# Shaping a minibinder against a tRNA-dihydrouridine synthase

The target was a tRNA-dihydrouridine synthase from Bacillota, possibly just one domain of it. Enzymes of this family reduce uridine in tRNA.

Target sequence: MKTYFEKGYIPERPTLQDMVEVMLRHARMMVQYKGEFTGIHEMRKHVAWYTGGYPNSSKLRDEVNHVESMEELEQLLRSWQRHQ

The site combined a loop near the target's N-terminus with neighbouring helices, offering aromatic, aliphatic and charged side chains. The binder, a 94-residue miniprotein, faced it with three helices.

Starting binder: NFSKSSESKEEERIYAIFKILERIIEALESLYEKYKNLLDEKERKKLEKKLEMLRESITFAMKMLKSGLLSAKNAIKLAESFKEEIKELYEELQ

The two are predicted to dock like this:
Amino acid sequence: MKTYFEKGYIPERPTLQDMVEVMLRHARMMVQYKGEFTGIHEMRKHVAWYTGGYPNSSKLRDEVNHVESMEELEQLLRSWQRHQ
Amino acid sequence: NFSKSSESKEEERIYAIFKILERIIEALESLYEKYKNLLDEKERKKLEKKLEMLRESITFAMKMLKSGLLSAKNAIKLAESFKEEIKELYEELQ
């Protein structure tokens, strides 16, 4: 089966790294289709929703509301991942 | 699971909503495959990436919900967002 749309097998329990990579791929797509301003602003809510169950996530939610670029978003999420 | 909380039952309902979204994405993928030859290469790659991202994100949210890593409240918000993105994608395929 050689379609682009075959379901990948995702591990039963996703890792923090898996979540960060999914959020970053989603953000890059949103920027491509809607531009950086709209794409990044929409991703702020997605980040908050994905990370809300993790320890020390309230600070991340506050910080992500100030992110204005794809580069800033990646740096924030990578830093947060490293400090978990 | 006689000890399940009302939140656990709500999580099962939300998981079912994600399964419906997953089936809708599968239908959109089939629609794309039927009509992709009417699109140029740039448009094909653009739509393929969007469909792949939506499928990946929905599947990942389901895994997080099943694993207890995503609250029912936040899962509802993600589902609502995915529904809007699906609507936009459907309009692009028209």

All structures and binding changes described here were computational predictions, not observations. Each trial made replacements in the current lead, initially the starting binder. Residues belong to the binder unless marked as the target's.

## Trial 1

In the E33M, K46M, F60Y, K63I variant, the binder's predicted hold on the target was far weaker. On helix 2, Y60 kept most of phenylalanine's contacts and hydrogen-bonded to the backbone of target M19, while I63 lost target I10. M46 still touched target Y33, but on helix 1, M33 left target F5. Burying a hydroxyl among greasy side chains may have been costly, though no replacement was isolated.

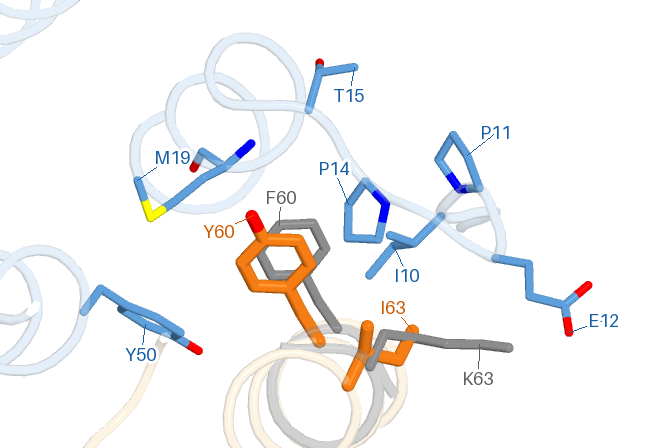
F60Y and K63I near target I10, P14, M19 and Y50, with old side chains gray, new ones orange and target residues blue. In every panel, a dashed line is a polar contact in that particular model; a bond that most other predictions lack is treated as absent in the text.

## Trial 2

Compared with the current lead, the K46N, S71P variant was predicted to bind about equally. N46 stayed against target Y33 and added a backbone hydrogen bond, while P71, in the loop between helices 2 and 3, met target G53. The extra contacts brought no evident benefit, and neither replacement was kept.

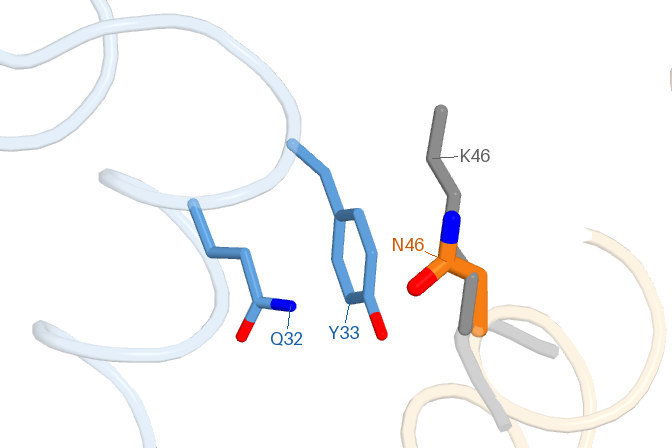
K46N beside target Q32 and Y33.

## Trial 3

The R55E, L69M variant showed essentially unchanged modelled binding. On helix 2, E55 removed a positive charge near target K7 but also lost that contact. In the loop, M69 traded target R13 for target P14 and Y54, and S67 lost its backbone hydrogen bond to target R13. Gains and losses may have cancelled.

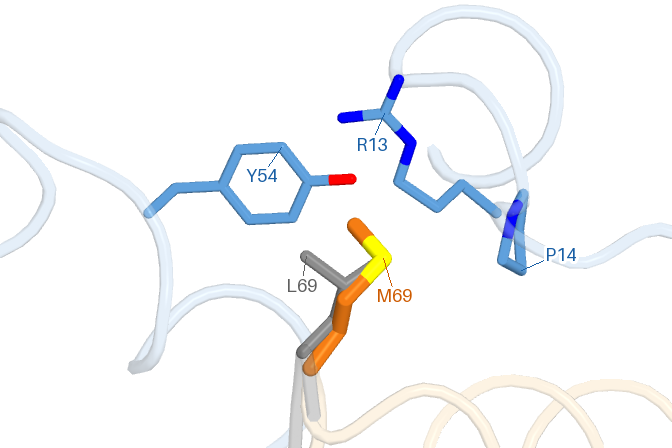
L69M among target R13, P14 and Y54.

## Trial 4

With S57E, F60H, L78H and S81R, predicted recognition of the target deteriorated sharply. The variant could not be placed reliably, so its contacts were unknown. F60 and, on helix 3, L78 had both rested against target Y50 and its neighbours. Polar histidines there, with long charged side chains replacing two serines, plausibly suited this largely hydrophobic surface poorly.

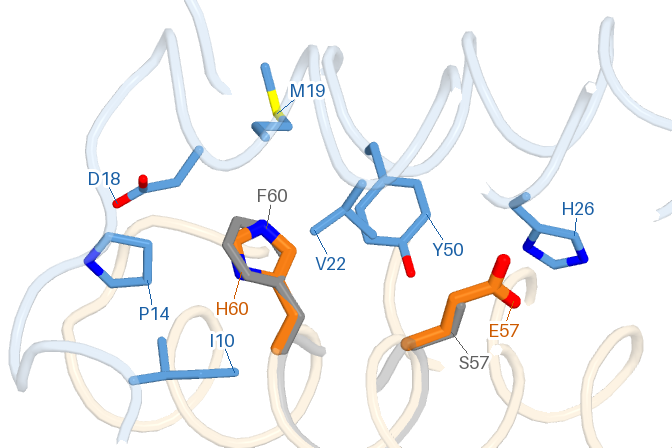
F60H and S57E, laid onto the earlier design's pose, near target M19, V22, H26 and Y50.

## Trial 5

For K46M with N74H, binding was expected to hold about level. On helix 3, H74 preserved both asparagine's contact with target W49 and its hydrogen bond to that residue's backbone, as another hydrogen-bond donor could. M46 touched target Q32 and Y33, and its tolerance here suggested it had not driven trial 1's decline. The starting binder remained the current lead.

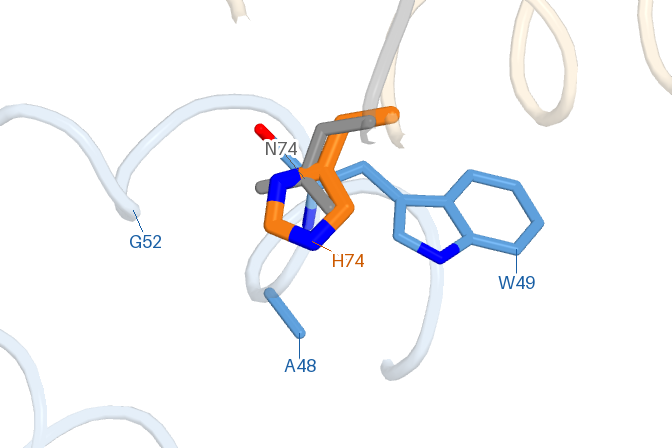
N74H beside target A48, W49 and G52.

## Trial 6

In the E52K, F60L, K63R, L69Q variant, the computed hold on the target was stronger. L60 covered target I10, P14, M19, V22 and Y50, so this patch apparently needed no aromatic ring. R63 lay along target E12 and P14, bringing its positive charge near an acid, while K52 only grazed the target.

In the loop, Q69 kept contact with target R13 and added hydrogen bonds to target Y54 and the backbone of target P14, which leucine's side chain could not make. These may have helped, but credit belonged to the set. All four were carried into the new current lead.

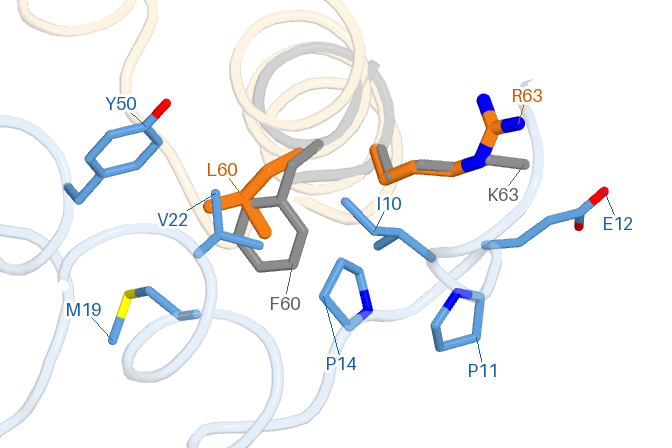
F60L and K63R against target I10, E12, P14, M19, V22 and Y50.

## Trial 7

Set against the current lead, the K52Y, L78Q variant was predicted to bind worse. Y52 reached target Y4, and Q78 hydrogen-bonded to target H46 and Y50 while still touching target W49. A polar amide must shed water to enter such an aromatic patch, and the new bonds may not have repaid that cost.

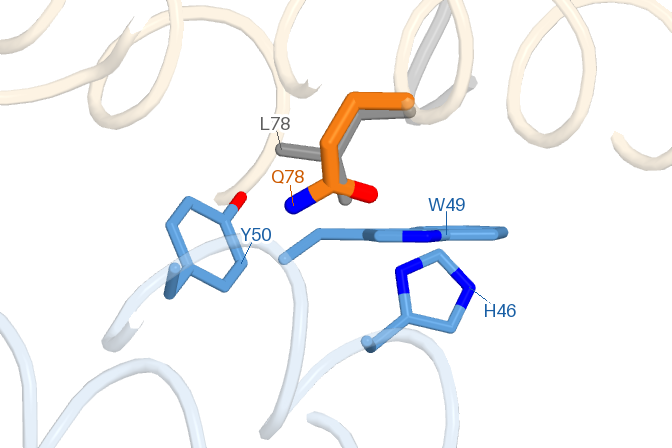
L78Q among target H46, W49 and Y50.

## Trial 8

The E29Y, K49A, M53D, M64V variant showed much poorer predicted binding. On helix 2, A49 gave up a hydrogen bond to target Q32, and the shorter V64 lost target M19 and Y50. D53 hydrogen-bonded to target H26 but put a charge against target M29. Y29 and several other residues lost target F5. Thinner hydrophobic coverage was one plausible cause.

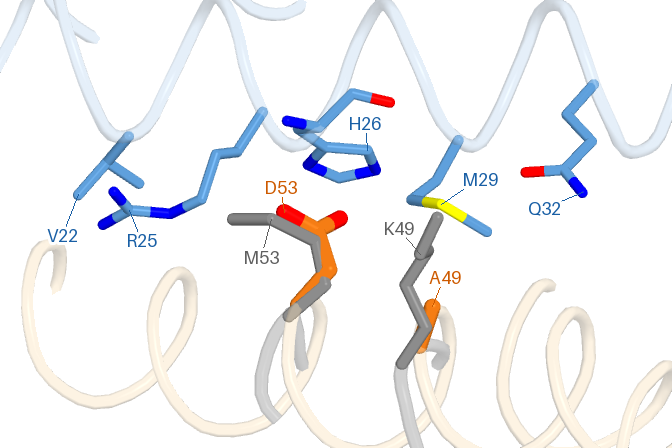
M53D and K49A near target H26, M29 and Q32.

## Trial 9

With A61E, S67K, N74V and E88K, modelled recognition fell steeply, and no dependable pose emerged. Valine's side chain could not supply N74's hydrogen bond to the backbone of target W49. The other replacements put an acid near target Y50 and lysines where target R13 and K34 had been partners, so charge mismatch may also have contributed.

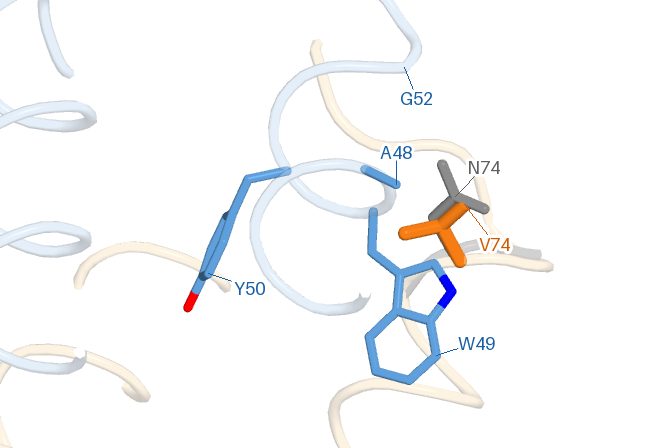
N74V, laid onto the earlier design's pose, near target A48, W49, Y50 and G52.

## Trial 10

For N74S with L78P, binding was expected to drop greatly. The binder's position became uncertain. Both original residues had met target W49: serine may have been too short to substitute for asparagine, and proline, lacking a backbone NH, probably disturbed helix 3.

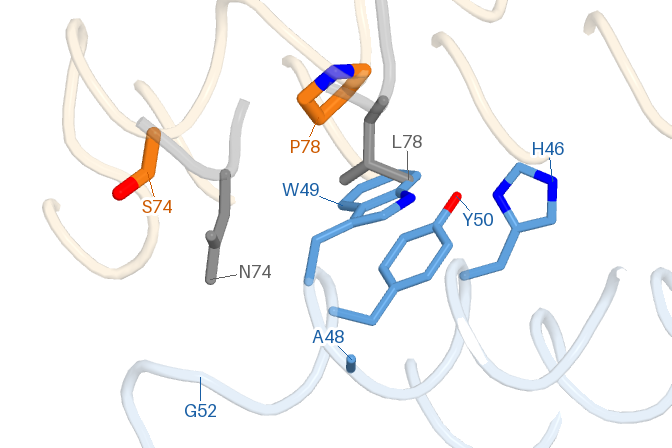
L78P and N74S near target H46, W49 and Y50.

## Trial 11

In the E29R, Y32F, S57F, L78F variant, the predicted grip was far weaker. F57 touched target V22 and H26, but serine's hydrogen bonds to target H26 and Y50 were gone. F78 retained leucine's partners, while R29, F32 and several other residues lost target F5. Two added rings may have crowded the central interface.

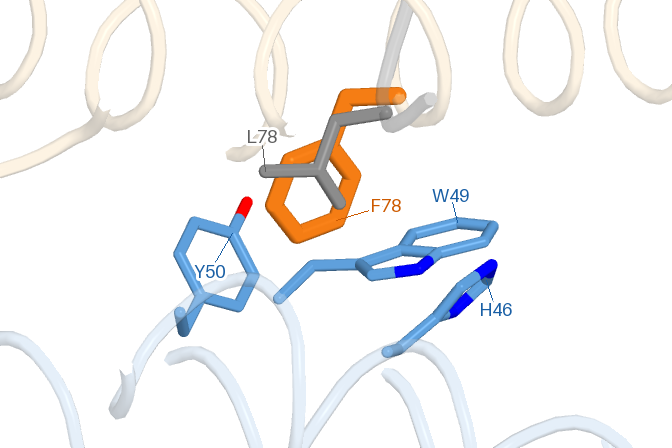
L78F against target H46, W49 and Y50.

## Trial 12

Beside the current lead, the E29Q, S67D, S81A, E88T variant was predicted to bind worse. D67 formed a salt bridge with target R13 but lost the backbone hydrogen bond. On helix 3, A81 gave up a hydrogen bond to target H46, and T88 a salt bridge with target K34. Helix 1 also left target F5. One new ion pair apparently could not offset these losses.

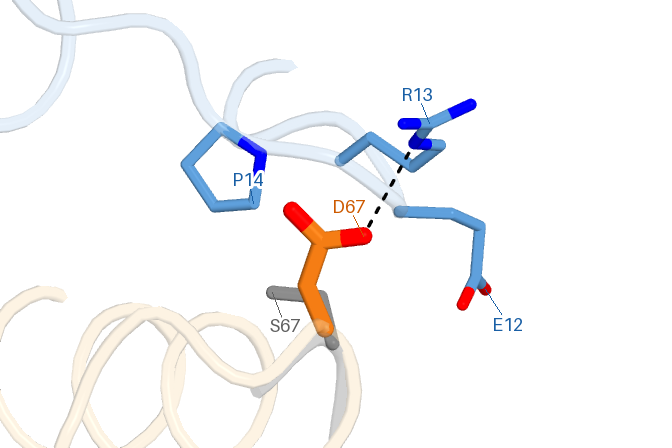
S67D beside target E12, R13 and P14.

## Trial 13

The E26V, F82Y variant showed about the same computed binding and was not kept. On helix 1, V26 lost the salt bridge with target K7. On helix 3, Y82 exchanged contact with target H46 for target H26 and hydrogen-bonded to target Y50. Either these changes balanced or neither mattered much.

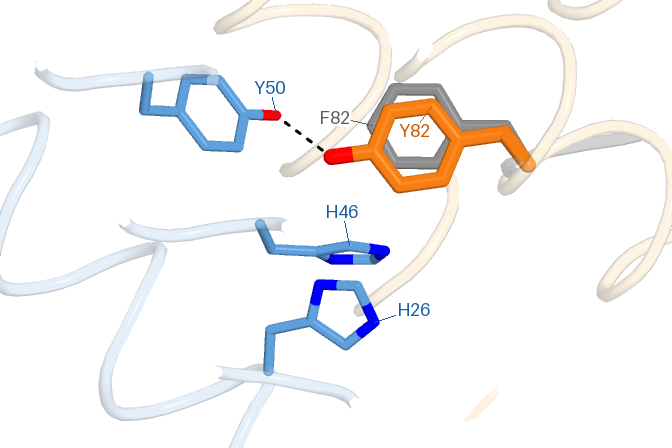
F82Y among target H26, H46 and Y50.

## Trial 14

With E22A, E33K, K46E and A61V, predicted recognition deteriorated. A22 lost a salt bridge with target K7, K33 and its neighbours left target F5, and E46 largely withdrew from target Y33. V61, like alanine, only brushed target Y50. Loosening several peripheral contacts together may have been responsible.

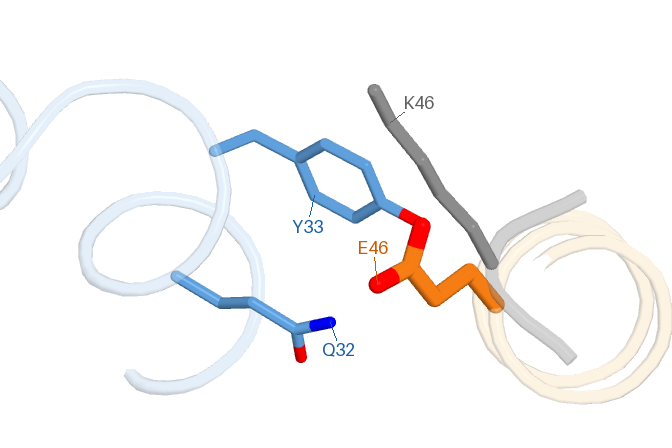
K46E beside target Q32 and Y33.

## Trial 15

For E29N, R63S, K77R and F82L, binding was expected to stay about level, leaving the current lead in place. S63 kept target P14 and hydrogen-bonded to the backbone of target P11. R77 still lay against target W49, while L82 made little contact. N29, Y32 and E33 all lost target F5, suggesting that this loss alone did not explain the earlier declines.

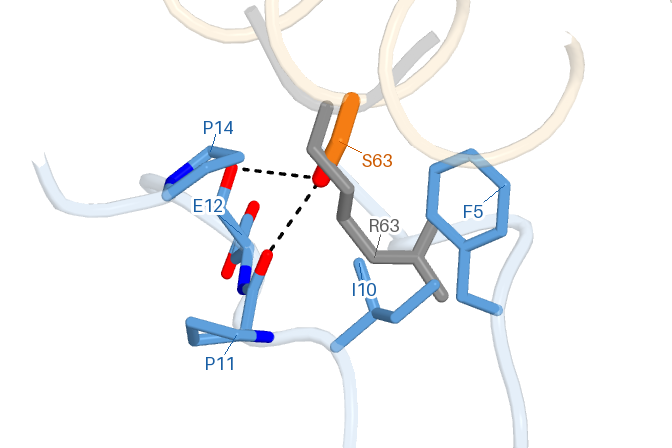
R63S near target I10, P11, E12 and P14.

## Trial 16

In the M53V, R55K variant, the modelled hold on the target was stronger. On helix 2, V53 kept target H26 and M29 and added target R25, while K55 touched target F5 as well as K7. K49 gained target M29 and E92 gained target Y33, though E48 left target F5. Compact, nonpolar valine may have let the helix settle closer, but neither replacement was tested alone. Both entered the current lead.

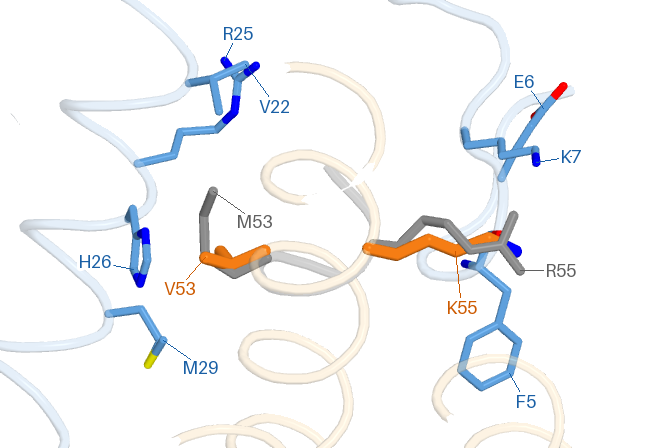
M53V and R55K near target F5, K7, R25, H26 and M29.

## Trial 17

Compared with the current lead, the V53F, E56N, L60K, L78Y variant was predicted to bind far worse. No trustworthy arrangement was found. Neutral N56 could not replace the salt bridge with target R25, K60 put a charge where leucine had covered a hydrophobic patch, and F53 and Y78 added bulk. Any of these could have disrupted the fit.

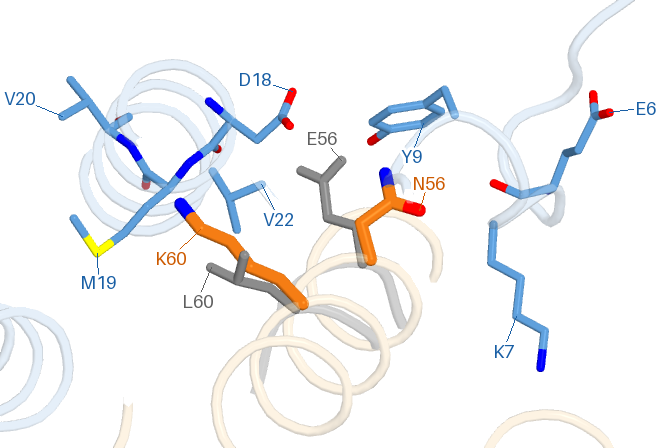
L60K and E56N, laid onto the earlier design's pose, near target K7, D18, M19 and V22.

## Trial 18

The K46Y, E56V, N74Y, E92M variant showed much poorer computed binding, with no reliable placement. V56 removed the acid that paired with target R25, and M92 the one that hydrogen-bonded to target Y33. Y46 added a ring where smaller substitutes had been tolerated, and Y74 may have been too large beside target W49.

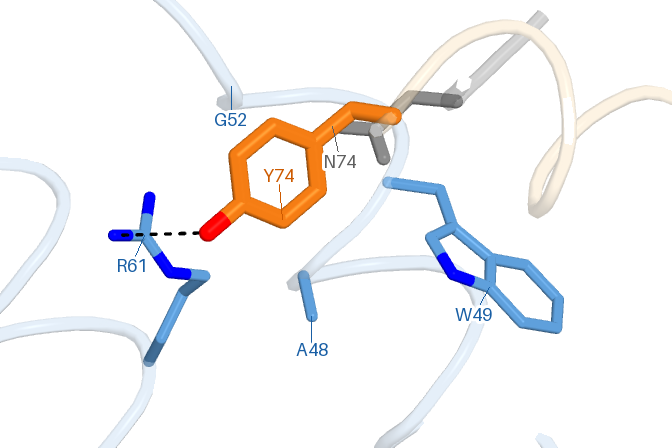
N74Y near target A48, W49, G52 and R61.

## What this target wants from a binder

The best design came from trial 16 and carried E52K, M53V, R55K, F60L, K63R and L69Q. It was predicted to bind far better than the start, with a confidently modelled interface.

Final binder: NFSKSSESKEEERIYAIFKILERIIEALESLYEKYKNLLDEKERKKLEKKLKVLKESITLAMRMLKSGQLSAKNAIKLAESFKEEIKELYEELQ

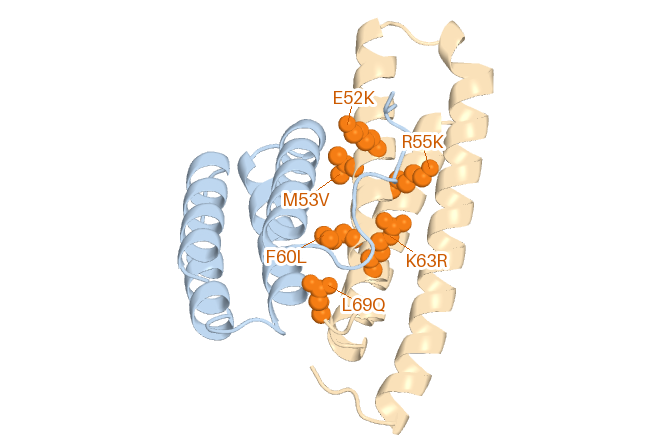
The final complex, target pale blue and binder pale orange, with side chains that differ from the start as orange spheres.

The predictions favored a nonpolar centre, although grouped replacements left individual contributions uncertain. L60 and M64 covered target P14, M19 and Y50, V53 sat against target R25, H26 and M29, and L78 met target H46, W49 and Y50. Every variant that replaced L78 was predicted to bind worse.

Around that centre, they favored well-placed polar groups: a small S57 bonding to target H26, Q69 reaching target Y54 and the backbone of target P14, and asparagine or histidine at 74 bonding to the backbone of target W49. S81 and E85 bonded to target H46 and H26, while E56 and E88 paired with target R25 and K34. Positions 46, 63 and 82 were more forgiving.

The predictions argued against charges or polar groups at 53, 60 and 78, added bulk at 53, 57 and 78, shortening M64, and proline within helix 3. Extra hydrogen bonds appeared worthwhile only where they left the hydrophobic centre intact.